Substitutions in a minibinder against anti-sigma F factor antagonist

The target is the anti-sigma F factor antagonist from Clostridia.

Target sequence: MLLNTVTMDGSLVVKVKGELDLLTAETFRNLVERELNRGRAQNLILDMEHVSFIDSSGLGVILGRYRRIREQGGTMAIVGVKPHVKRILELAGIMGIIKIYEETDQALADVN

Starting binder sequence: SKTLEEIKEIAVRLMVRAILADLRGESFEELLRESAEYLVEAGVTEEEFELVKKVYDFDEGEDEEYFRELRKVWRRLR

The predicted pose of the binder on its target:
Amino acid sequence: MLLNTVTMDGSLVVKVKGELDLLTAETFRNLVERELNRGRAQNLILDMEHVSFIDSSGLGVILGRYRRIREQGGTMAIVGVKPHVKRILELAGIMGIIKIYEETDQALADVN
Amino acid sequence: SKTLEEIKEIAVRLMVRAILADLRGESFEELLRESAEYLVEAGVTEEEFELVKKVYDFDEGEDEEYFRELRKVWRRLR
């Protein structure tokens, strides 16, 4: 799993490459928490364009970040999910909680 | 018995239900009943209930009141 972050217009953009699963979920959680703790971003945009696999560990850490963002009054969005990942998010009920966009610019415009 | 992935899936379902209840303004009693009914439907054992709690607490932080009351309602229904 590779993680890249950038803060843009008060939003933390996190790009994930590879798997969000049992082996990677804690690393993802710790990095995102560290970046949010810097206090530079109100919102979180999770770019999943290059996510190949997600399991319940990955879903759990996504929901934990949602709660953290909501607690600080911000908005969380997901960008660029592949069809098989989108189906997993849908079956888990995440689509009723977190809005999904095709591209980062769409998410940036809507969360602000 | 359930695999680790199945335990984590159950914990995720509880997390989603708690978030939706909050967004919808559902009562704490309704959240507990719906969560307990799901755990019964999923065939959760006493040991598995405690594993689900551990997974939930790791991701969401501890919610002792929720799990204390959920345990009571779940035990009555099963």

All the structures and binding effects described here are computed, and none has been measured.

1. Binder Ile19 to Arg, in the first helix, is predicted to destabilize the complex. The isoleucine rests against target Tyr66, Arg67 and Ile97. Arginine still reaches Tyr66 and Ile97, but it stops packing with Arg67 and brings a second positive charge close to it. Repulsion in place of a snug nonpolar contact is the likely cost, and the starting design is kept.

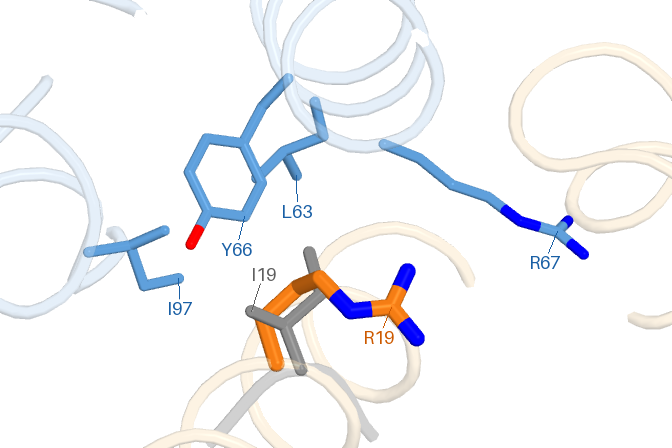
Binder Ile19 to Arg near target Leu63, Tyr66, Arg67 and Ile97, with the old side chain in gray, the new one in orange and the target's residues in blue. These views use one predicted model apiece and draw its polar contacts as dashes; the text follows the consensus of the predictions, so the two can differ.

2. Changing binder Glu5 to Leu, near the start of the first helix, leaves the prediction about level. The glutamate hydrogen-bonds to target Ser56, including its backbone, but also sits near the negative charge of Asp55. Leucine only grazes Asp55, Ser56 and Ser57. Giving up the hydrogen bonds may be offset by relieving the repulsion while keeping a little contact. Glu5 stays.

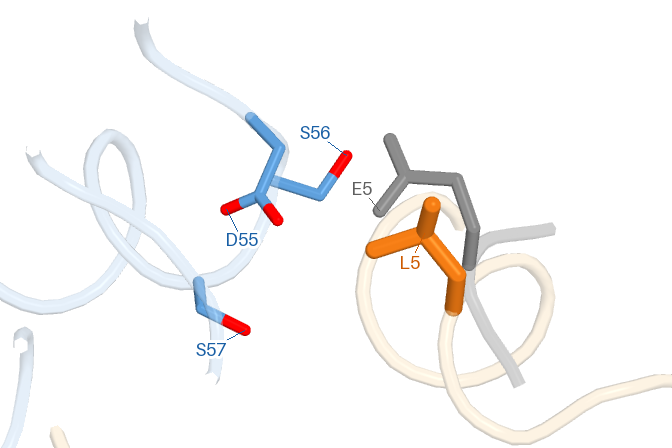
Binder Glu5 to Leu beside target Asp55, Ser56 and Ser57.

3. The mutant with binder Leu20 to Phe comes out far behind in the prediction. Both side chains lie against target Ile97, but with phenylalanine the binder shifts on the target. In the third helix, binder Asp59 loses its packing with target Gly60 and binder Glu60 its packing with target Arg67, while binder Asp63 forms a salt bridge to Arg67. A rigid ring probably cannot fit here without displacing the binder, so Leu20 is retained.

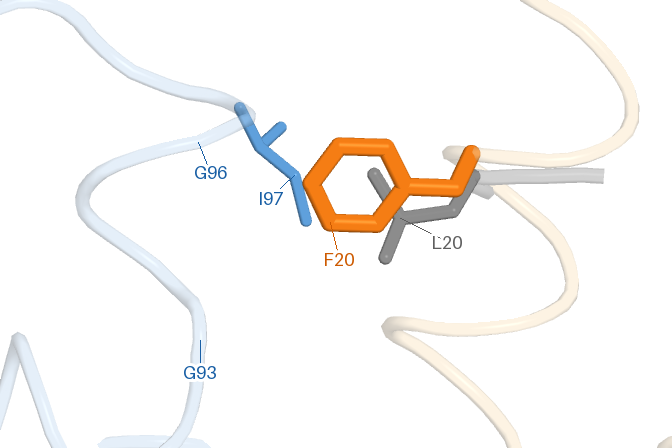
Binder Leu20 to Phe with target Gly93, Gly96 and Ile97.

4. Binder Met15 to Tyr is predicted to destabilize the complex severely. Methionine reaches from the first helix to target Leu63, whereas the tyrosine mutant cannot be placed reliably on the target at all. There are therefore no new contacts to interpret. One plausible reading is that a flexible, nonpolar chain fits a space too tight for a ring with a hydroxyl tip. The substitution is dropped.

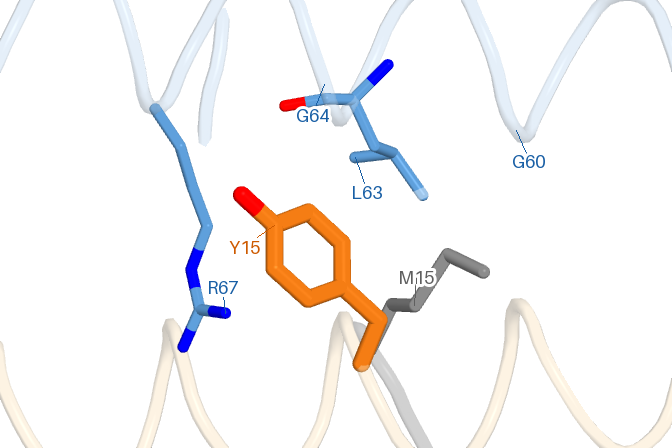
Binder Met15 to Tyr, with the mutant laid onto the earlier design's placement, near target Gly60, Leu63, Gly64 and Arg67.

5. With binder Arg13 to Trp, the design falls behind in the prediction. Arginine only brushes target Leu91, while tryptophan settles against Leu59, Ile88 and Ala92. The binder moves, however: its Glu5 loses the hydrogen bond to the target Ser56 backbone, its Val16 leaves target Ile97, and its Asp59 leaves target Gly60. Binder Asp63 again pairs with target Arg67. The new hydrophobic packing seems not to repay the disturbance elsewhere, and Arg13 remains.

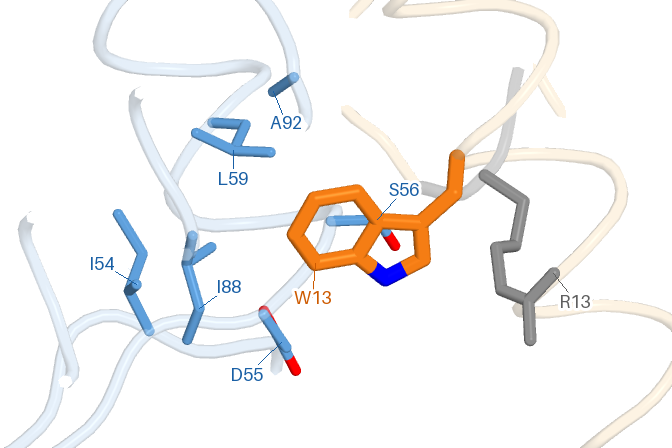
Binder Arg13 to Trp, with the old binder laid onto the new placement, near target Ile54, Asp55, Ser56, Leu59, Ile88 and Ala92.

6. Binder Lys8 to Ala comes out far behind the starting design in the prediction. The lysine, on the first helix, lies against target Ser57 and hydrogen-bonds to it. With alanine, the model finds no dependable arrangement of the two proteins. This suggests that the starting design leans on that contact to hold its place, and the mutant is set aside.

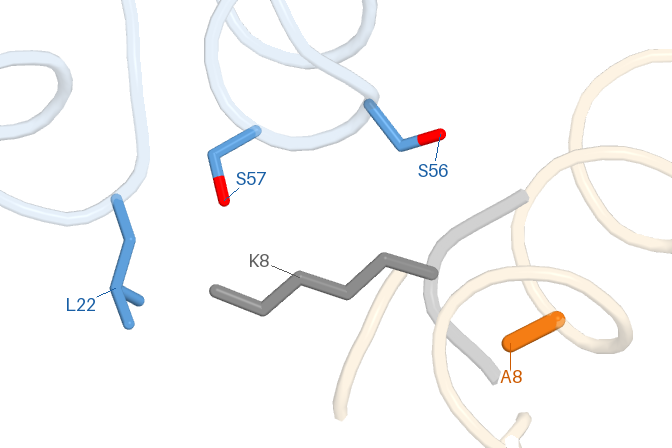
Binder Lys8 to Ala, with the mutant laid onto the earlier design's placement, near target Leu22, Ser56 and Ser57.

7. For binder Leu23 to Phe, the prediction is a strongly destabilized complex. Leucine makes only glancing contact with target Tyr66 and Arg70, yet the phenylalanine mutant has no well-defined position on the target. Such light contacts do not explain so large a loss, although crowding by the ring is possible. Leu23 is kept.

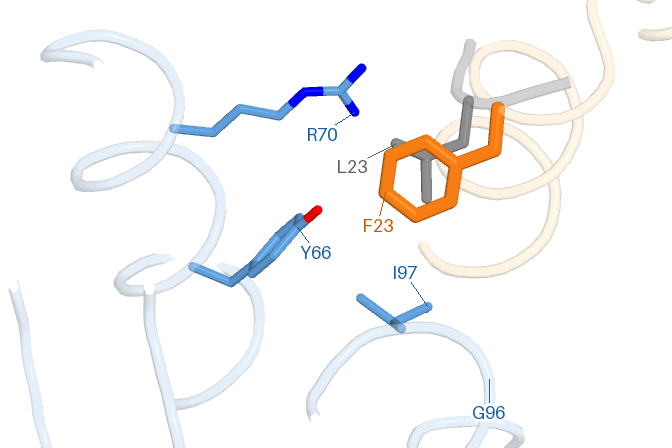
Binder Leu23 to Phe with target Tyr66, Arg70, Gly96 and Ile97.

8. Binder Glu9 to Val is predicted to destabilize the complex. Either residue just skims target Ser56, but in the mutant binder Glu5, one helical turn away, loses its hydrogen bond to the Ser56 backbone. Valine branches close to the main chain and is a poor helix former, so it may unsettle this stretch of the first helix. It is not carried forward.

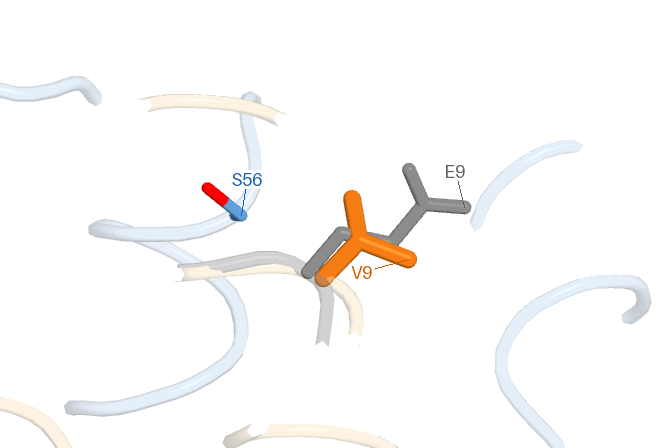
Binder Glu9 to Val next to target Ser56.

9. Replacing binder Asp22 with Pro puts the design behind in the prediction. The aspartate forms a salt bridge with target Arg70, and proline keeps no consistent contact with the target. Proline also lacks the backbone NH that a helix uses for hydrogen bonding. Either the lost charge pair or a distorted first helix could be responsible. The starting design is still the best design so far.

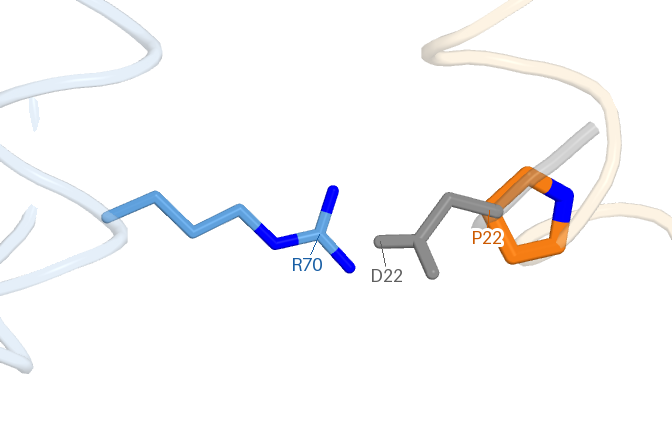
Binder Asp22 to Pro opposite target Arg70.

10. Binder Asp59 to Asn, in the third helix, is predicted to stabilize the complex. Both residues sit against target Gly60, so the contacts offer no clear explanation. Asparagine has nearly the same shape without the charge, and a neutral amide may be cheaper to shield from water against an uncharged part of a target helix. This mutant becomes the best design so far.

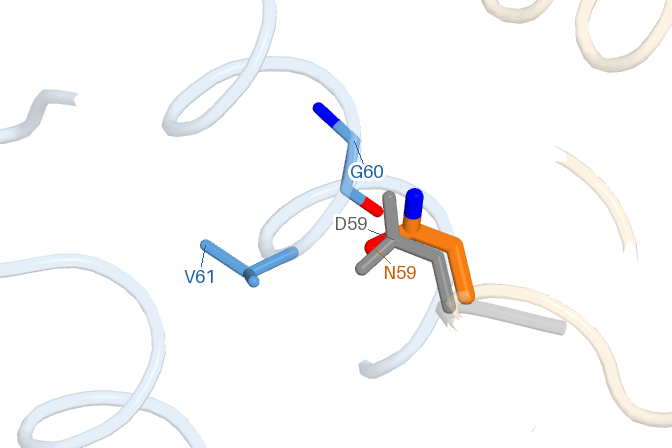
Binder Asp59 to Asn beside target Gly60 and Val61.

11. On top of Asn59, binder Glu60 to Met comes out far ahead in the prediction. The glutamate packs against target Arg67 and forms both a salt bridge and a backbone hydrogen bond with it. Methionine gives up the salt bridge but keeps the other interactions. The first helix also gains contacts, with binder Met15 reaching target Gly60 and binder Ile19 reaching target Leu63. A flexible nonpolar side chain apparently lets the surfaces fit more closely, which may be worth more than the charge pair. Met60 is carried forward with Asn59.

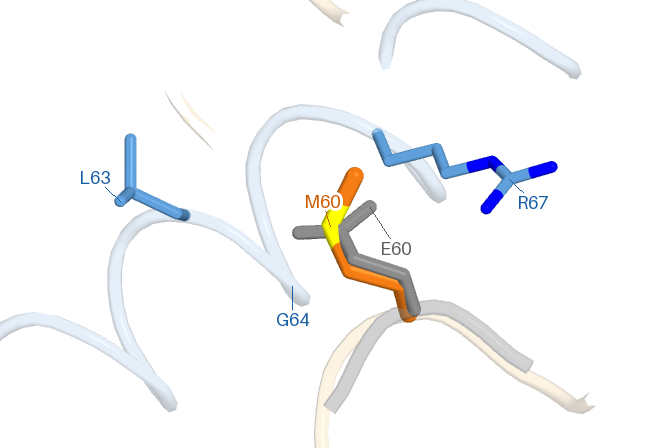
Binder Glu60 to Met with target Leu63, Gly64 and Arg67.

12. Binder Lys8 to Ala, now made alongside Asn59 and Met60, is predicted to stabilize the complex. In this background the lysine offers only its hydrogen bond to target Ser57, and alanine instead nestles against Ser56. The same substitution fell far behind in mutant 6, so its effect depends on the rest of the binder. Perhaps the altered third helix now holds the binder in place, leaving a small, helix-friendly residue free to help. Ala8 joins the best design so far.

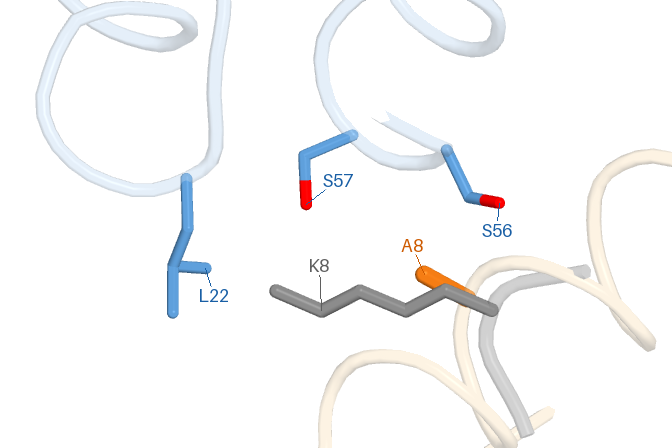
Binder Lys8 to Ala near target Leu22, Ser56 and Ser57.

13. Binder Leu20 to Arg makes little difference to the prediction. Arginine lies against target Ile97 as leucine does, presumably through its hydrocarbon stem, and binder Arg13 picks up a hydrogen bond to the target Leu91 backbone. Set beside the phenylalanine result, this hints that the position accepts a flexible chain more readily than a ring, though the two were tested in different backgrounds. Leu20 stays.

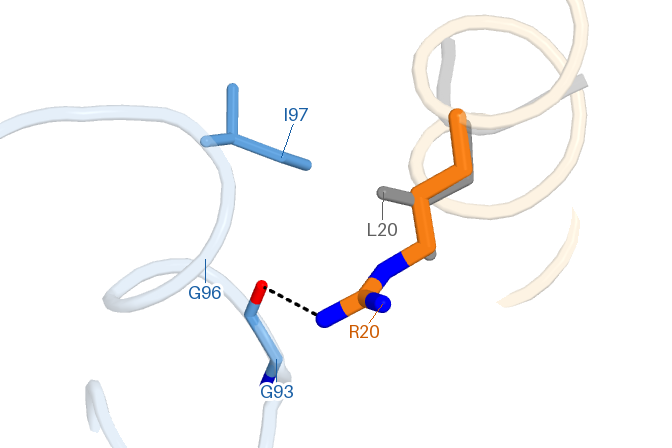
Binder Leu20 to Arg with target Gly93, Gly96 and Ile97.

14. The binder Glu5 to Thr mutant comes out behind in the prediction. Threonine has no lasting contact with the target, so the hydrogen bonds and packing with target Ser56 disappear along with the repulsion from Asp55. Leucine also gave up those bonds at no clear cost, but it still touched the target and is a better helix former. Threonine's short, branched side chain may fall short in both respects, and Glu5 is retained.

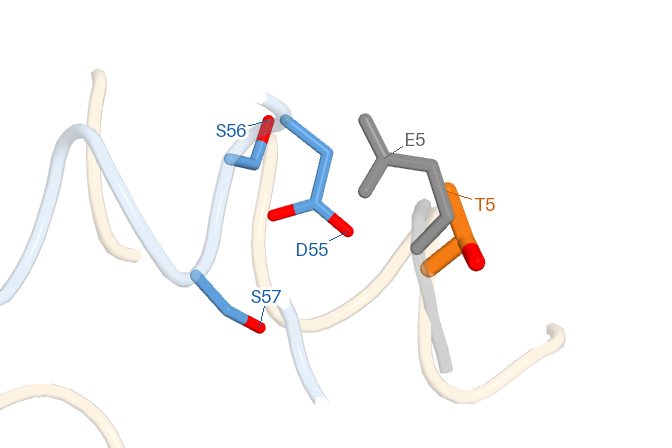
Binder Glu5 to Thr beside target Asp55, Ser56 and Ser57.

15. With binder Glu9 to Ala, the predicted stability is essentially unchanged. Alanine, like glutamate, makes only faint contact with target Ser56. The acidic group thus appears dispensable, which supports the idea that valine's trouble came from its shape. The best design so far keeps Glu9.

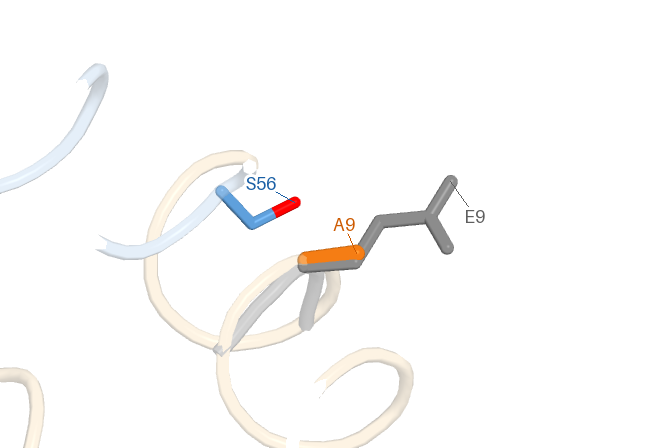
Binder Glu9 to Ala next to target Ser56.

16. Binder Phe28 to Leu, in the second helix, comes out about even in the prediction. Neither residue has a persistent contact with the target. Swapping one hydrophobic side chain for another away from the interface would be expected to matter little, and Phe28 is left in place.

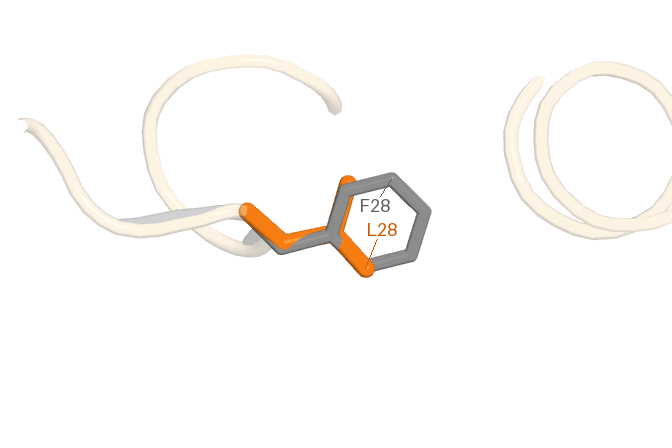
Binder Phe28 to Leu, with no target residue close enough to be drawn.

17. Binder Arg13 to Gln is predicted neither to stabilize nor to destabilize the complex appreciably. In the best design so far, the arginine has no regular partner on the target, while glutamine hydrogen-bonds to the backbone of target Ala92. A bond at the edge of the interface may gain little, since water can satisfy the same groups. Glutamine is tolerated where the bulkier tryptophan was not, but it is not adopted.

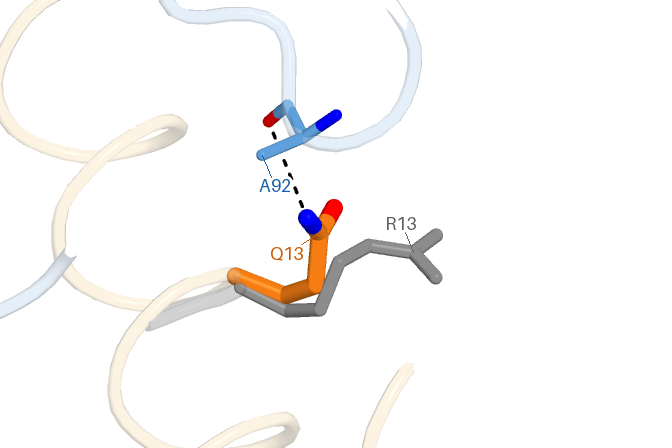
Binder Arg13 to Gln near target Ala92.

18. Binder Asn59 to Tyr is predicted to destabilize the complex. In the best design so far, asparagine packs against target Gly60 and Val61 and hydrogen-bonds to the Val61 backbone. Tyrosine keeps that packing and extends to Ser57, where it bonds to the backbone instead. The wider contact does not help, perhaps because a compact amide fits the helix surface better than a large ring. Asn59 stays.

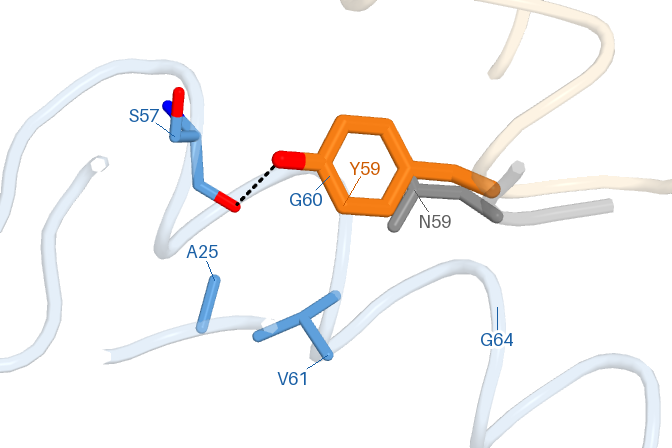
Binder Asn59 to Tyr with target Ala25, Ser57, Gly60, Val61 and Gly64.

The overall best is mutant 12, which combines binder Lys8 to Ala, Asp59 to Asn and Glu60 to Met. It comes out far ahead of the starting design in the prediction, and its interface is modelled with confidence.

Final binder sequence: SKTLEEIAEIAVRLMVRAILADLRGESFEELLRESAEYLVEAGVTEEEFELVKKVYDFNMGEDEEYFRELRKVWRRLR

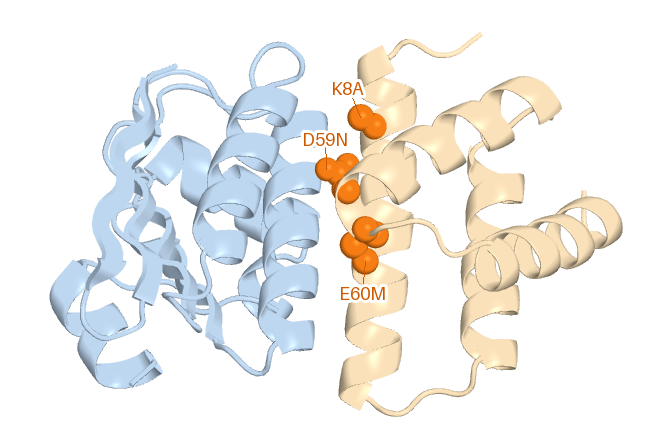
The whole final complex, with the target in pale blue, the binder in pale orange and the side chains that differ from the start as orange spheres.

Against this target, the predictions favor a first helix with a nonpolar, non-aromatic face. Binder Val12, Met15, Val16, Ile19 and Leu20 together cover target Leu59, Gly60, Leu63, Tyr66 and Ile97, although the two valines were never varied. Polar residues flank that face, with binder Glu5 bonding to target Ser56 and binder Asp22 pairing with target Arg70. Leucine does about as well at position 5.

On the binder's third helix, Phe58 lies against target Glu26 and Arg29. The predictions favor a small neutral amide at position 59, facing target Gly60 and Val61, and methionine over glutamate at position 60, despite the positive charge of target Arg67. Alanine is favored at position 8 with those two substitutions present, but is strongly disfavored in the starting design.

The predictions argue against aromatic rings at binder positions 13, 15, 20, 23 and 59, and against arginine at 19, next to target Arg67. They also disfavor threonine at 5, valine at 9 and proline at 22. Overall, a close fit that preserves the binder's placement appears to count for more than added bulk or an extra hydrogen bond.